Biochemist: The target is TusB, a sulfurtransferase complex subunit from Idiomarina, and the binder is an antibody Fv.

Target sequence: MNTLHWVRDNSLSAWLEMHSHLLGQDDAFLVSEQALKTLPDSSPVAQTIYARKSDIESSKATEPSYLVVKSDAEWVELVLSFQQQMTW

Starting Fv: VH: EVQLVQSGAEVKKPGSSVKVSCKASGGFSAFSVTSWVRQAPGQGLEWMGGIFPVIDLENYAQKFQGRVTITADESTSTAYMELSSLRSEDTAVYYCARNTLNYQQSGASWGQGTLVTVSS VL: NFMLTQPHSVSESPGKTVTISCTRSSGSIGDSWVYWYQQRPGSAPTTVIYRNDKRASGVPDRFSGSIDSSSNSASLTISGLKTEDEADYYCQSLDVLLLITVFGGGTKLTVL

In silico complex, binder last:
Amino acid sequence: MNTLHWVRDNSLSAWLEMHSHLLGQDDAFLVSEQALKTLPDSSPVAQTIYARKSDIESSKATEPSYLVVKSDAEWVELVLSFQQQMTW
Amino acid sequence: EVQLVQSGAEVKKPGSSVKVSCKASGGFSAFSVTSWVRQAPGQGLEWMGGIFPVIDLENYAQKFQGRVTITADESTSTAYMELSSLRSEDTAVYYCARNTLNYQQSGASWGQGTLVTVSS
Amino acid sequence: NFMLTQPHSVSESPGKTVTISCTRSSGSIGDSWVYWYQQRPGSAPTTVIYRNDKRASGVPDRFSGSIDSSSNSASLTISGLKTEDEADYYCQSLDVLLLITVFGGGTKLTVL
């Protein structure tokens, strides 16, 4: 089962400290708000980390090279490709 | 499968407001579009508006613009529809429906409906 | 901004095939997703087809949905009709990114 983890209010590092036991090999992250703004320079995980382009533009967040940015249309297709979504 | 449970039937006077709730017993999903649809006696389905929390978007049918407010409460897995300035023609069964964006085969789930009767 | 037009009623015998149309008045039928709902008297609607052509969980494979860009329409096809298929059927267009939603007027299916 693959899960898209939507992390917003906490940094991704904080999420990993609290919830890494829930992270499956085929999972991925969608980051926004605080989690997006606090992304480290290098990826803390093997899983792909996504952001919606609109969220980056509105937050003026820095885009680390590992961050995969999706337009609105691409984002819809991304969400549809996951069996489950979890909101954090 | 997400089950949607709506609040009970209401009898209202003209000019008042009603707020109908729709709780997802399987949990909250910000990746779901929740729509509010009504059906007057003997009539078809009429879309009133919807909410898509993950992109912070609400939209309303022009007919209801200014009278309807749709909200979602993530902590309780509940969506709400409030219709103000009620008239007798607002008598209808009000449904919530939820379209979840995921890979699994899941069409829209529908609540059981809430009868709102507006009479003097 | 646009309408979805369905026939008011259709009828057919058990075991036969019926097709219910849903024609979009302006813009392209392919600009959004089409859903089909079944509603029996006194009951909430239930989803039959989602995102154009996908069957909802528990829906028999004799139900199918399709899109035809040349006629700017969607279709619900029910083969091997059973008396339990007698219901009202609604099409709906949904654009999730804009929350633009339109319902067709509904079609009463009678199985004689």

Where does the antibody sit?

Structural biologist: On the target helix carrying W75, V76, V79 and L80, the following loop, and strand residues including W6 and Q85. Numbering is sequential along each chain, with no antibody scheme. All structures and binding changes here are computed predictions, not observations.

Biochemist: Call the best design at any point the parent sequence. Heavy-chain A30, in CDR-H1, rests against target W6. If the binder carried A30L, would binding get stronger?

Structural biologist: No, it is predicted to weaken instead. The variant has no reliable modelled pose, so I can only infer that leucine is too bulky beside that tryptophan.

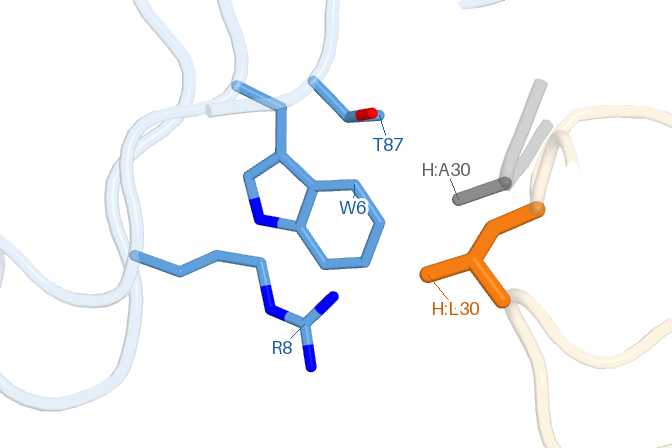
Heavy-chain A30L, with the old side chain gray, the new one orange, and target W6, R8 and T87 blue. Throughout, dashed lines are the polar contacts of just the one model drawn; the discussion ignores those that don't recur across predictions.

Biochemist: Heavy-chain V54, in CDR-H2, touches target W6 and W75. Does V54G represent an improvement?

Structural biologist: No, a predicted regression, with no dependable placement. Glycine removes the side chain bridging the two rings and makes the backbone more flexible; either could hurt.

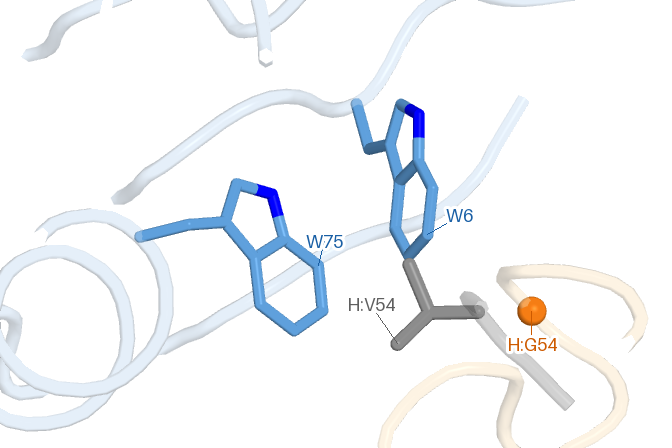
Heavy-chain V54G with target W6 and W75.

Biochemist: Heavy-chain F52, in CDR-H2, lies against target W75, while heavy-chain N102, in CDR-H3, grazes target V79, L80, F82, Q83 and Q85. What is the predicted consequence of F52L/N102S?

Structural biologist: Decline. The pose is uncertain. Losing an aromatic partner for target W75 could matter, but this pair cannot tell us which mutation is responsible.

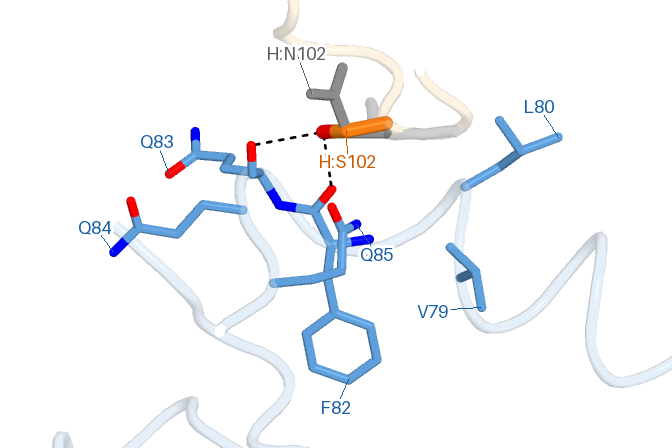
Heavy-chain N102S with target V79, L80, F82, Q83, Q84 and Q85.

Biochemist: Heavy-chain F52R changes that same neighbour of target W75 on its own. True or false: it and the parent sequence bind about equally?

Structural biologist: False; the variant is predicted to bind worse, and its contacts are unresolved. Arginine can stack on tryptophan, but here a flexible, charged side chain seems a poor substitute for a nonpolar ring.

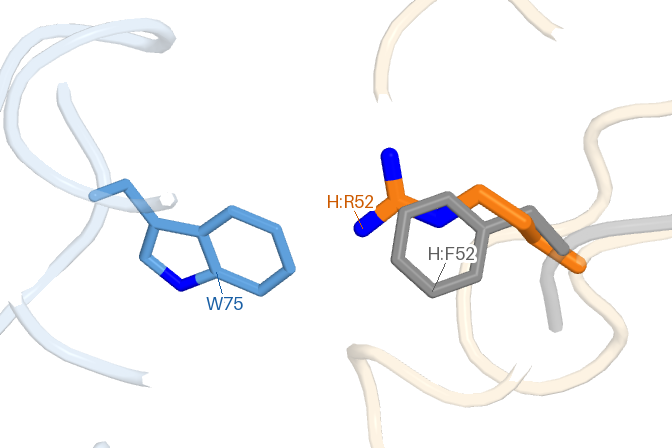
Heavy-chain F52R, laid onto the parent sequence's pose, with target W75.

Biochemist: Heavy-chain N102M replaces the asparagine skimming the end of the target helix. Is it a tighter or looser binder than the parent sequence?

Structural biologist: Looser, by prediction, and without a trustworthy pose. Light contact need not mean there is a cavity to fill; methionine may simply be too long.

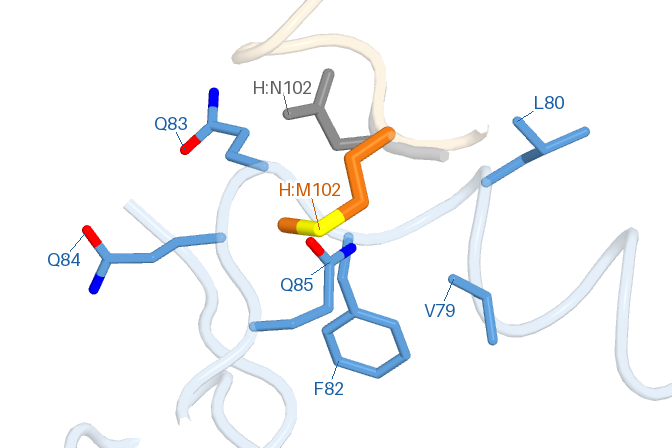
Heavy-chain N102M, laid onto the parent sequence's pose, with target V79, L80 and F82 through Q85.

Biochemist: Heavy-chain F31, in CDR-H1, nestles among target W6, L30, W75, V79 and Q85. Does F31V strengthen binding?

Structural biologist: No, computed binding gets weaker, and no clear arrangement emerges. Valine is hydrophobic but probably too short to reach across this largely nonpolar patch.

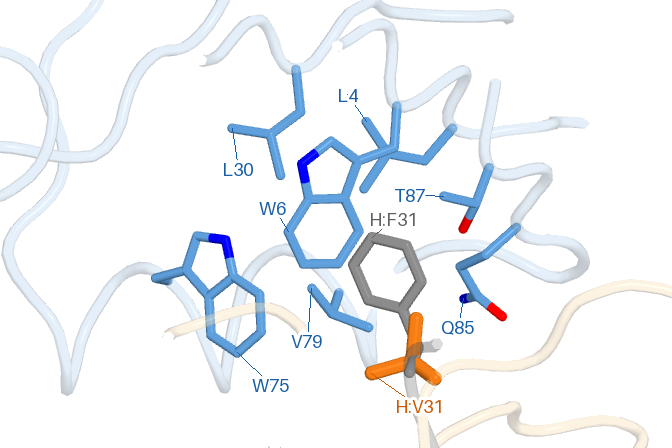
Heavy-chain F31V with target L4, W6, L30, W75, V79, Q85 and T87.

Biochemist: Heavy-chain F52 and V54 both touch target W75, and the valine also meets target W6. Would F52I/V54W make binding stronger?

Structural biologist: No, it is expected to weaken. The antibody cannot be placed with confidence. Removing one ring may leave a gap, and adding a larger one nearby may cause crowding, but the effects are not separated.

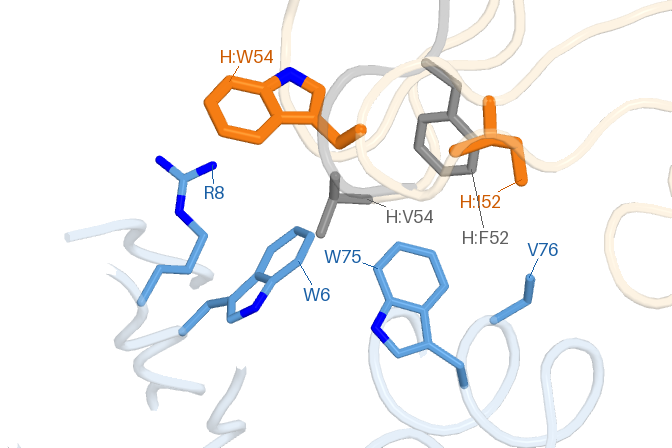
Heavy-chain F52I/V54W with target W6, R8, W75 and V76.

Biochemist: Heavy-chain F31Y/Y103H alters the phenylalanine in the nonpolar patch and a CDR-H3 tyrosine. That tyrosine touches target Q83 and forms backbone-to-backbone hydrogen bonds with target L80 and F82. Is this an improvement?

Structural biologist: No, a modelled regression, with the geometry left in doubt. Burying a new hydroxyl at heavy-chain position 31 could be costly, though the histidine may contribute too.

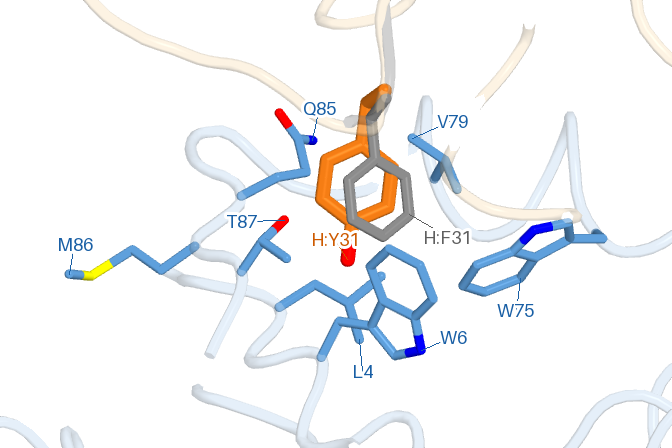
Heavy-chain F31Y with target L4, W6, W75, V79 and Q85 through T87.

Biochemist: Heavy-chain F31W/Q104Y enlarges that same phenylalanine and replaces a CDR-H3 glutamine that only brushes target Q83. A verdict on the predicted effect?

Structural biologist: Decline. There are no reliable contacts to explain it. Tryptophan might overfill the phenylalanine's space, but I cannot rule out the tyrosine.

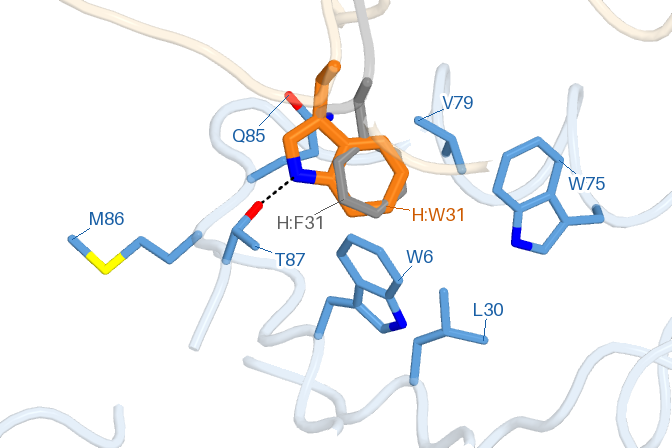
Heavy-chain F31W with target W6, L30, W75, V79 and Q85 through T87.

Biochemist: Take heavy-chain V54T with light-chain L97M. The valine meets target W6 and W75; the leucine, in CDR-L3, meets target D72 and V76. I claim this variant and the parent sequence bind about equally. True or false?

Structural biologist: False; predicted binding is worse, with no settled pose. Threonine puts a hydroxyl into a nonpolar contact, and methionine is more flexible than leucine. Either might account for it.

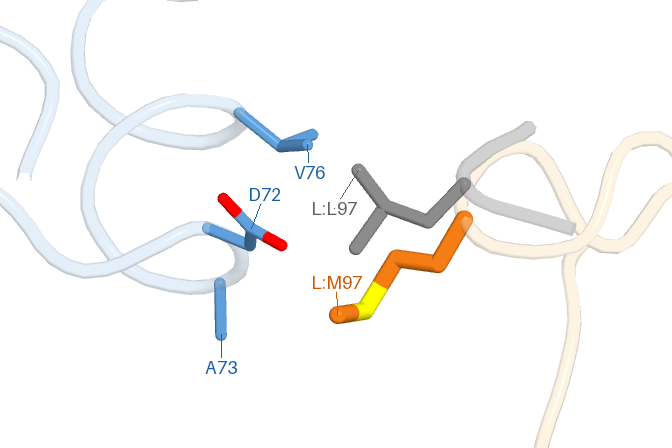
Light-chain L97M, laid onto the parent sequence's pose, with target D72, A73 and V76.

Biochemist: Heavy-chain V54M/I55D changes that valine and the adjacent isoleucine, which leans on target R52 and W75. Tighter or looser?

Structural biologist: Looser, in the prediction. Aspartate could in principle pair with target R52, but no credible pose supports that. It also sacrifices nonpolar surface beside target W75, and the longer methionine may fit poorly.

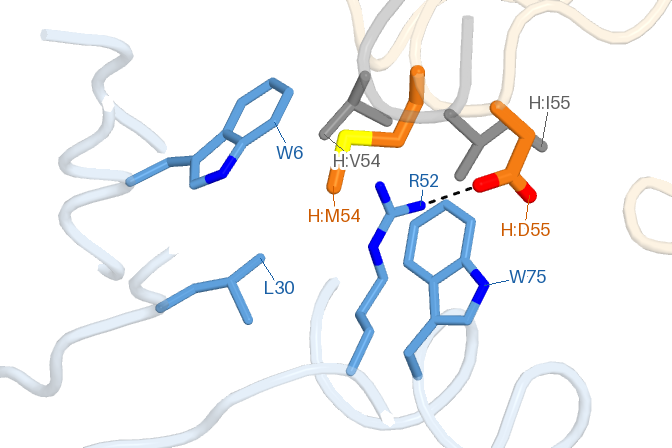
Heavy-chain V54M/I55D with target W6, L30, R52 and W75.

Biochemist: Heavy-chain Y103Q/Q104H replaces the tyrosine whose backbone bonds to target L80 and F82, and the glutamine grazing target Q83. Does it strengthen binding?

Structural biologist: Yes, it strengthens predicted binding, and this variant becomes the parent sequence. Heavy-chain Q103 keeps the backbone bonds and the contact with target Q83, and also reaches target S81. Heavy-chain H104 now rests against target Q83. These polar side chains may suit the polar edge of the site, though the credit belongs to the pair.

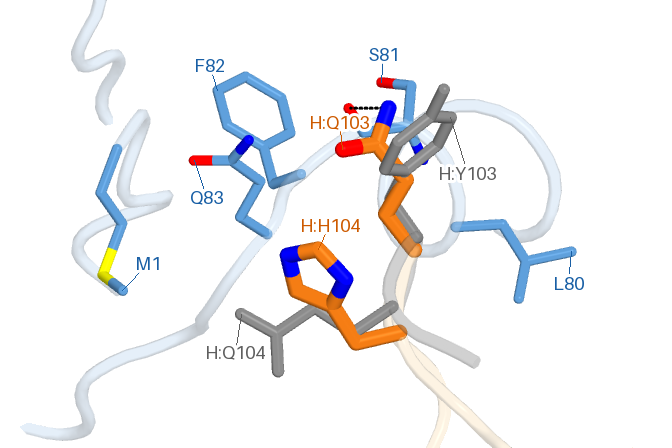
Heavy-chain Y103Q/Q104H with target M1 and L80 through Q83.

Biochemist: Heavy-chain A30 still touches target W6. If this new parent sequence carried A30L, would binding get stronger?

Structural biologist: No, it is predicted to weaken greatly, again without a reliable pose. A loss in both backgrounds supports the idea that there is little room here.

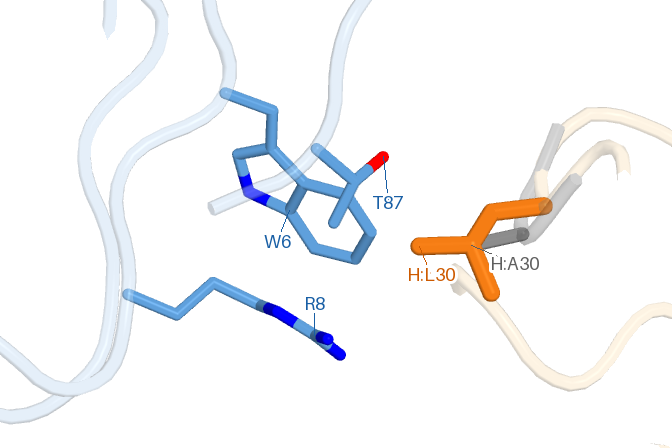
Heavy-chain A30L with target W6, R8 and T87.

Biochemist: Now heavy-chain N102S alone, at the asparagine lightly touching target V79, L80, F82, Q83 and Q85. Does it represent an improvement?

Structural biologist: Yes, a large predicted improvement, and it joins the parent sequence. The serine itself only grazes target L80 and Q85, but its neighbours rearrange. Heavy-chain L101 gains packing against target W75 and V79 and loses its backbone hydrogen bond to target Q85. Heavy-chain Q103 trades its backbone bonds with target L80 and F82 for a side-chain bond to the backbone of target L80.

The smaller residue probably lets the loop settle against the helix. The earlier decline with heavy-chain F52L/N102S may therefore reflect F52L, although the background also differs.

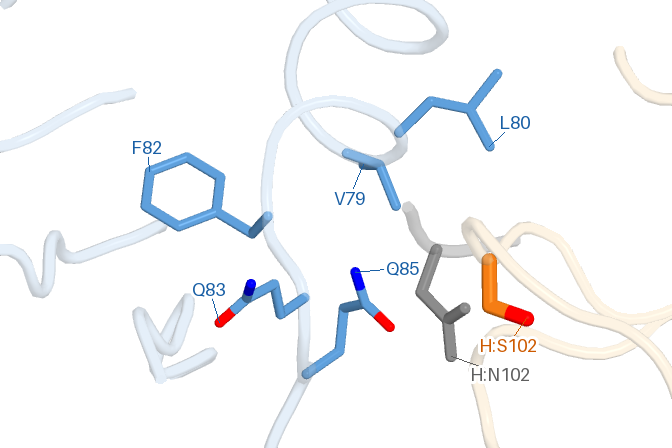
Heavy-chain N102S with target V79, L80, F82, Q83 and Q85.

Biochemist: In this parent sequence, heavy-chain F31 contacts target W6, V79 and Q85. Briefly, what is the predicted consequence of F31L?

Structural biologist: A steep decline. No convincing complex emerges. Leucine preserves hydrophobicity, so phenylalanine's size and flat shape seem to matter as well.

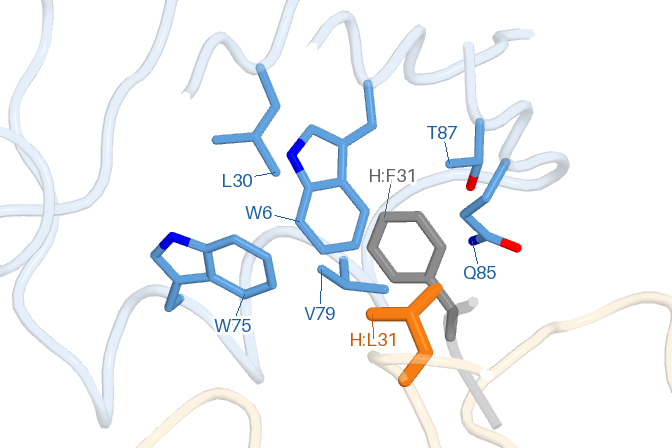
Heavy-chain F31L with target W6, L30, W75, V79, Q85 and T87.

Biochemist: Heavy-chain A30L/L101H changes the alanine beside target W6 and the leucine on target W75, V79 and L80. True or false: it binds about as well as the parent sequence?

Structural biologist: False; computed binding is far worse, and the placement is uncertain. A polar histidine may suit that nonpolar surface poorly, but heavy-chain A30L is already unfavorable alone, so the histidine's share is unknown.

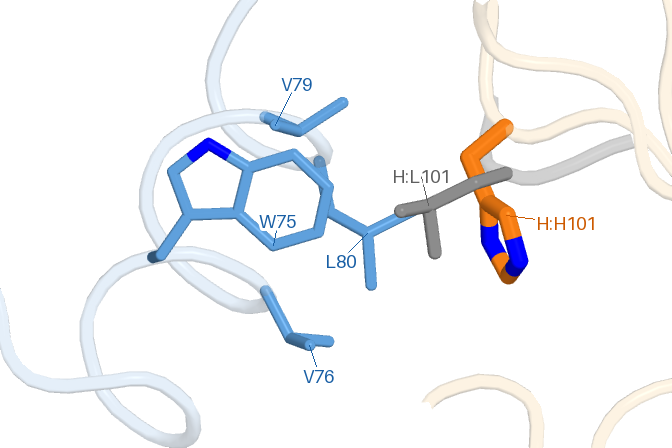
Heavy-chain L101H, laid onto the parent sequence's pose, with target W75, V76, V79 and L80.

Biochemist: Heavy-chain V54 touches target W6 and W75. Heavy-chain Q103 hydrogen-bonds to the backbone of target L80 and S81 and lies against target F82 and Q83. Is V54A/Q103L tighter or looser than the parent sequence?

Structural biologist: Much looser, as modelled. The alanine keeps target W75 but loses W6. The leucine touches target Q83 and makes backbone-to-backbone bonds with target L80 and F82. Heavy-chain L101 regains its backbone bond to target Q85, heavy-chain F31 meets target W75, and light-chain V96 meets target V76. However, heavy-chain L101 and light-chain L97 both lose target W75.

The lost tryptophan packing and glutamine hydrogen bonds may outweigh those gains, though neither mutation is isolated.

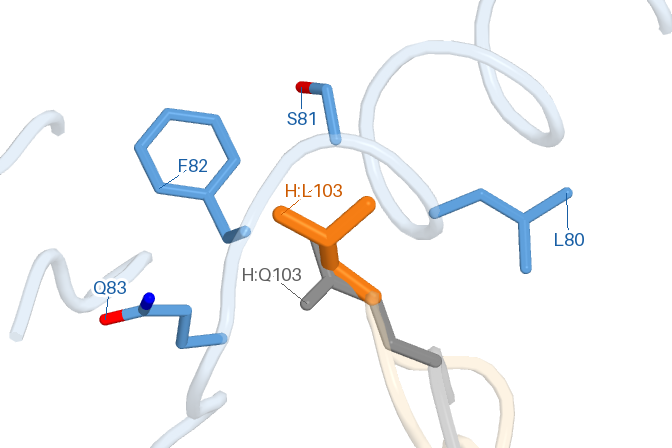
Heavy-chain Q103L with target L80, S81, F82 and Q83.

Biochemist: Which design comes out best overall?

Structural biologist: The one carrying heavy-chain N102S/Y103Q/Q104H, with the light chain unchanged. It is predicted to bind far better than the start, and its modelled interface is confident.

Final Fv: VH: EVQLVQSGAEVKKPGSSVKVSCKASGGFSAFSVTSWVRQAPGQGLEWMGGIFPVIDLENYAQKFQGRVTITADESTSTAYMELSSLRSEDTAVYYCARNTLSQHQSGASWGQGTLVTVSS VL: NFMLTQPHSVSESPGKTVTISCTRSSGSIGDSWVYWYQQRPGSAPTTVIYRNDKRASGVPDRFSGSIDSSSNSASLTISGLKTEDEADYYCQSLDVLLLITVFGGGTKLTVL

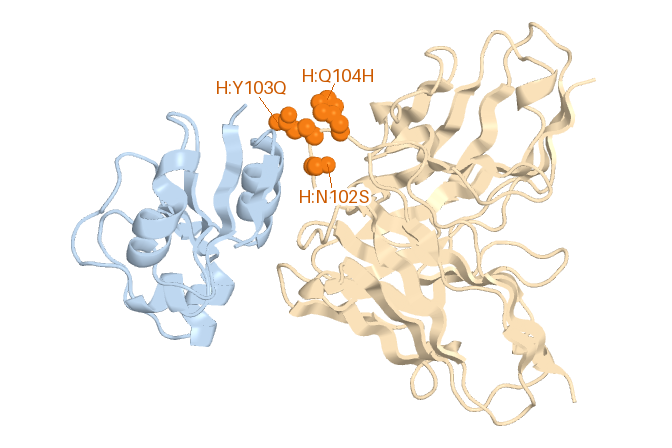
The whole final complex, with the target pale blue, the binder pale orange, and side chains that differ from the start as orange spheres.

Biochemist: So what does this target want from a binder?

Structural biologist: The predictions favor closely fitted nonpolar side chains over target W6, W75 and V79. That means a small alanine at heavy-chain position 30, phenylalanines at 31 and 52, and valine at 54, with heavy-chain I55 and L101 completing the patch. Light-chain W33, R51 and L97 line the target helix, and heavy-chain framework residue E74 forms a salt bridge with target R8, although no variant isolates their contributions.

Where the target helix gives way to the loop, the predictions favor a small serine at heavy-chain position 102, followed by glutamine and histidine, with the glutamine hydrogen-bonding to the target backbone.

In the heavy chain, they disfavor added bulk at 30 or 102, aliphatic replacements at 31, arginine at 52 and glycine at 54. Larger rings at 31, other replacements at 54, aspartate at 55, histidine at 101 and leucine at 103 also look unpromising, but that evidence comes only from paired mutations.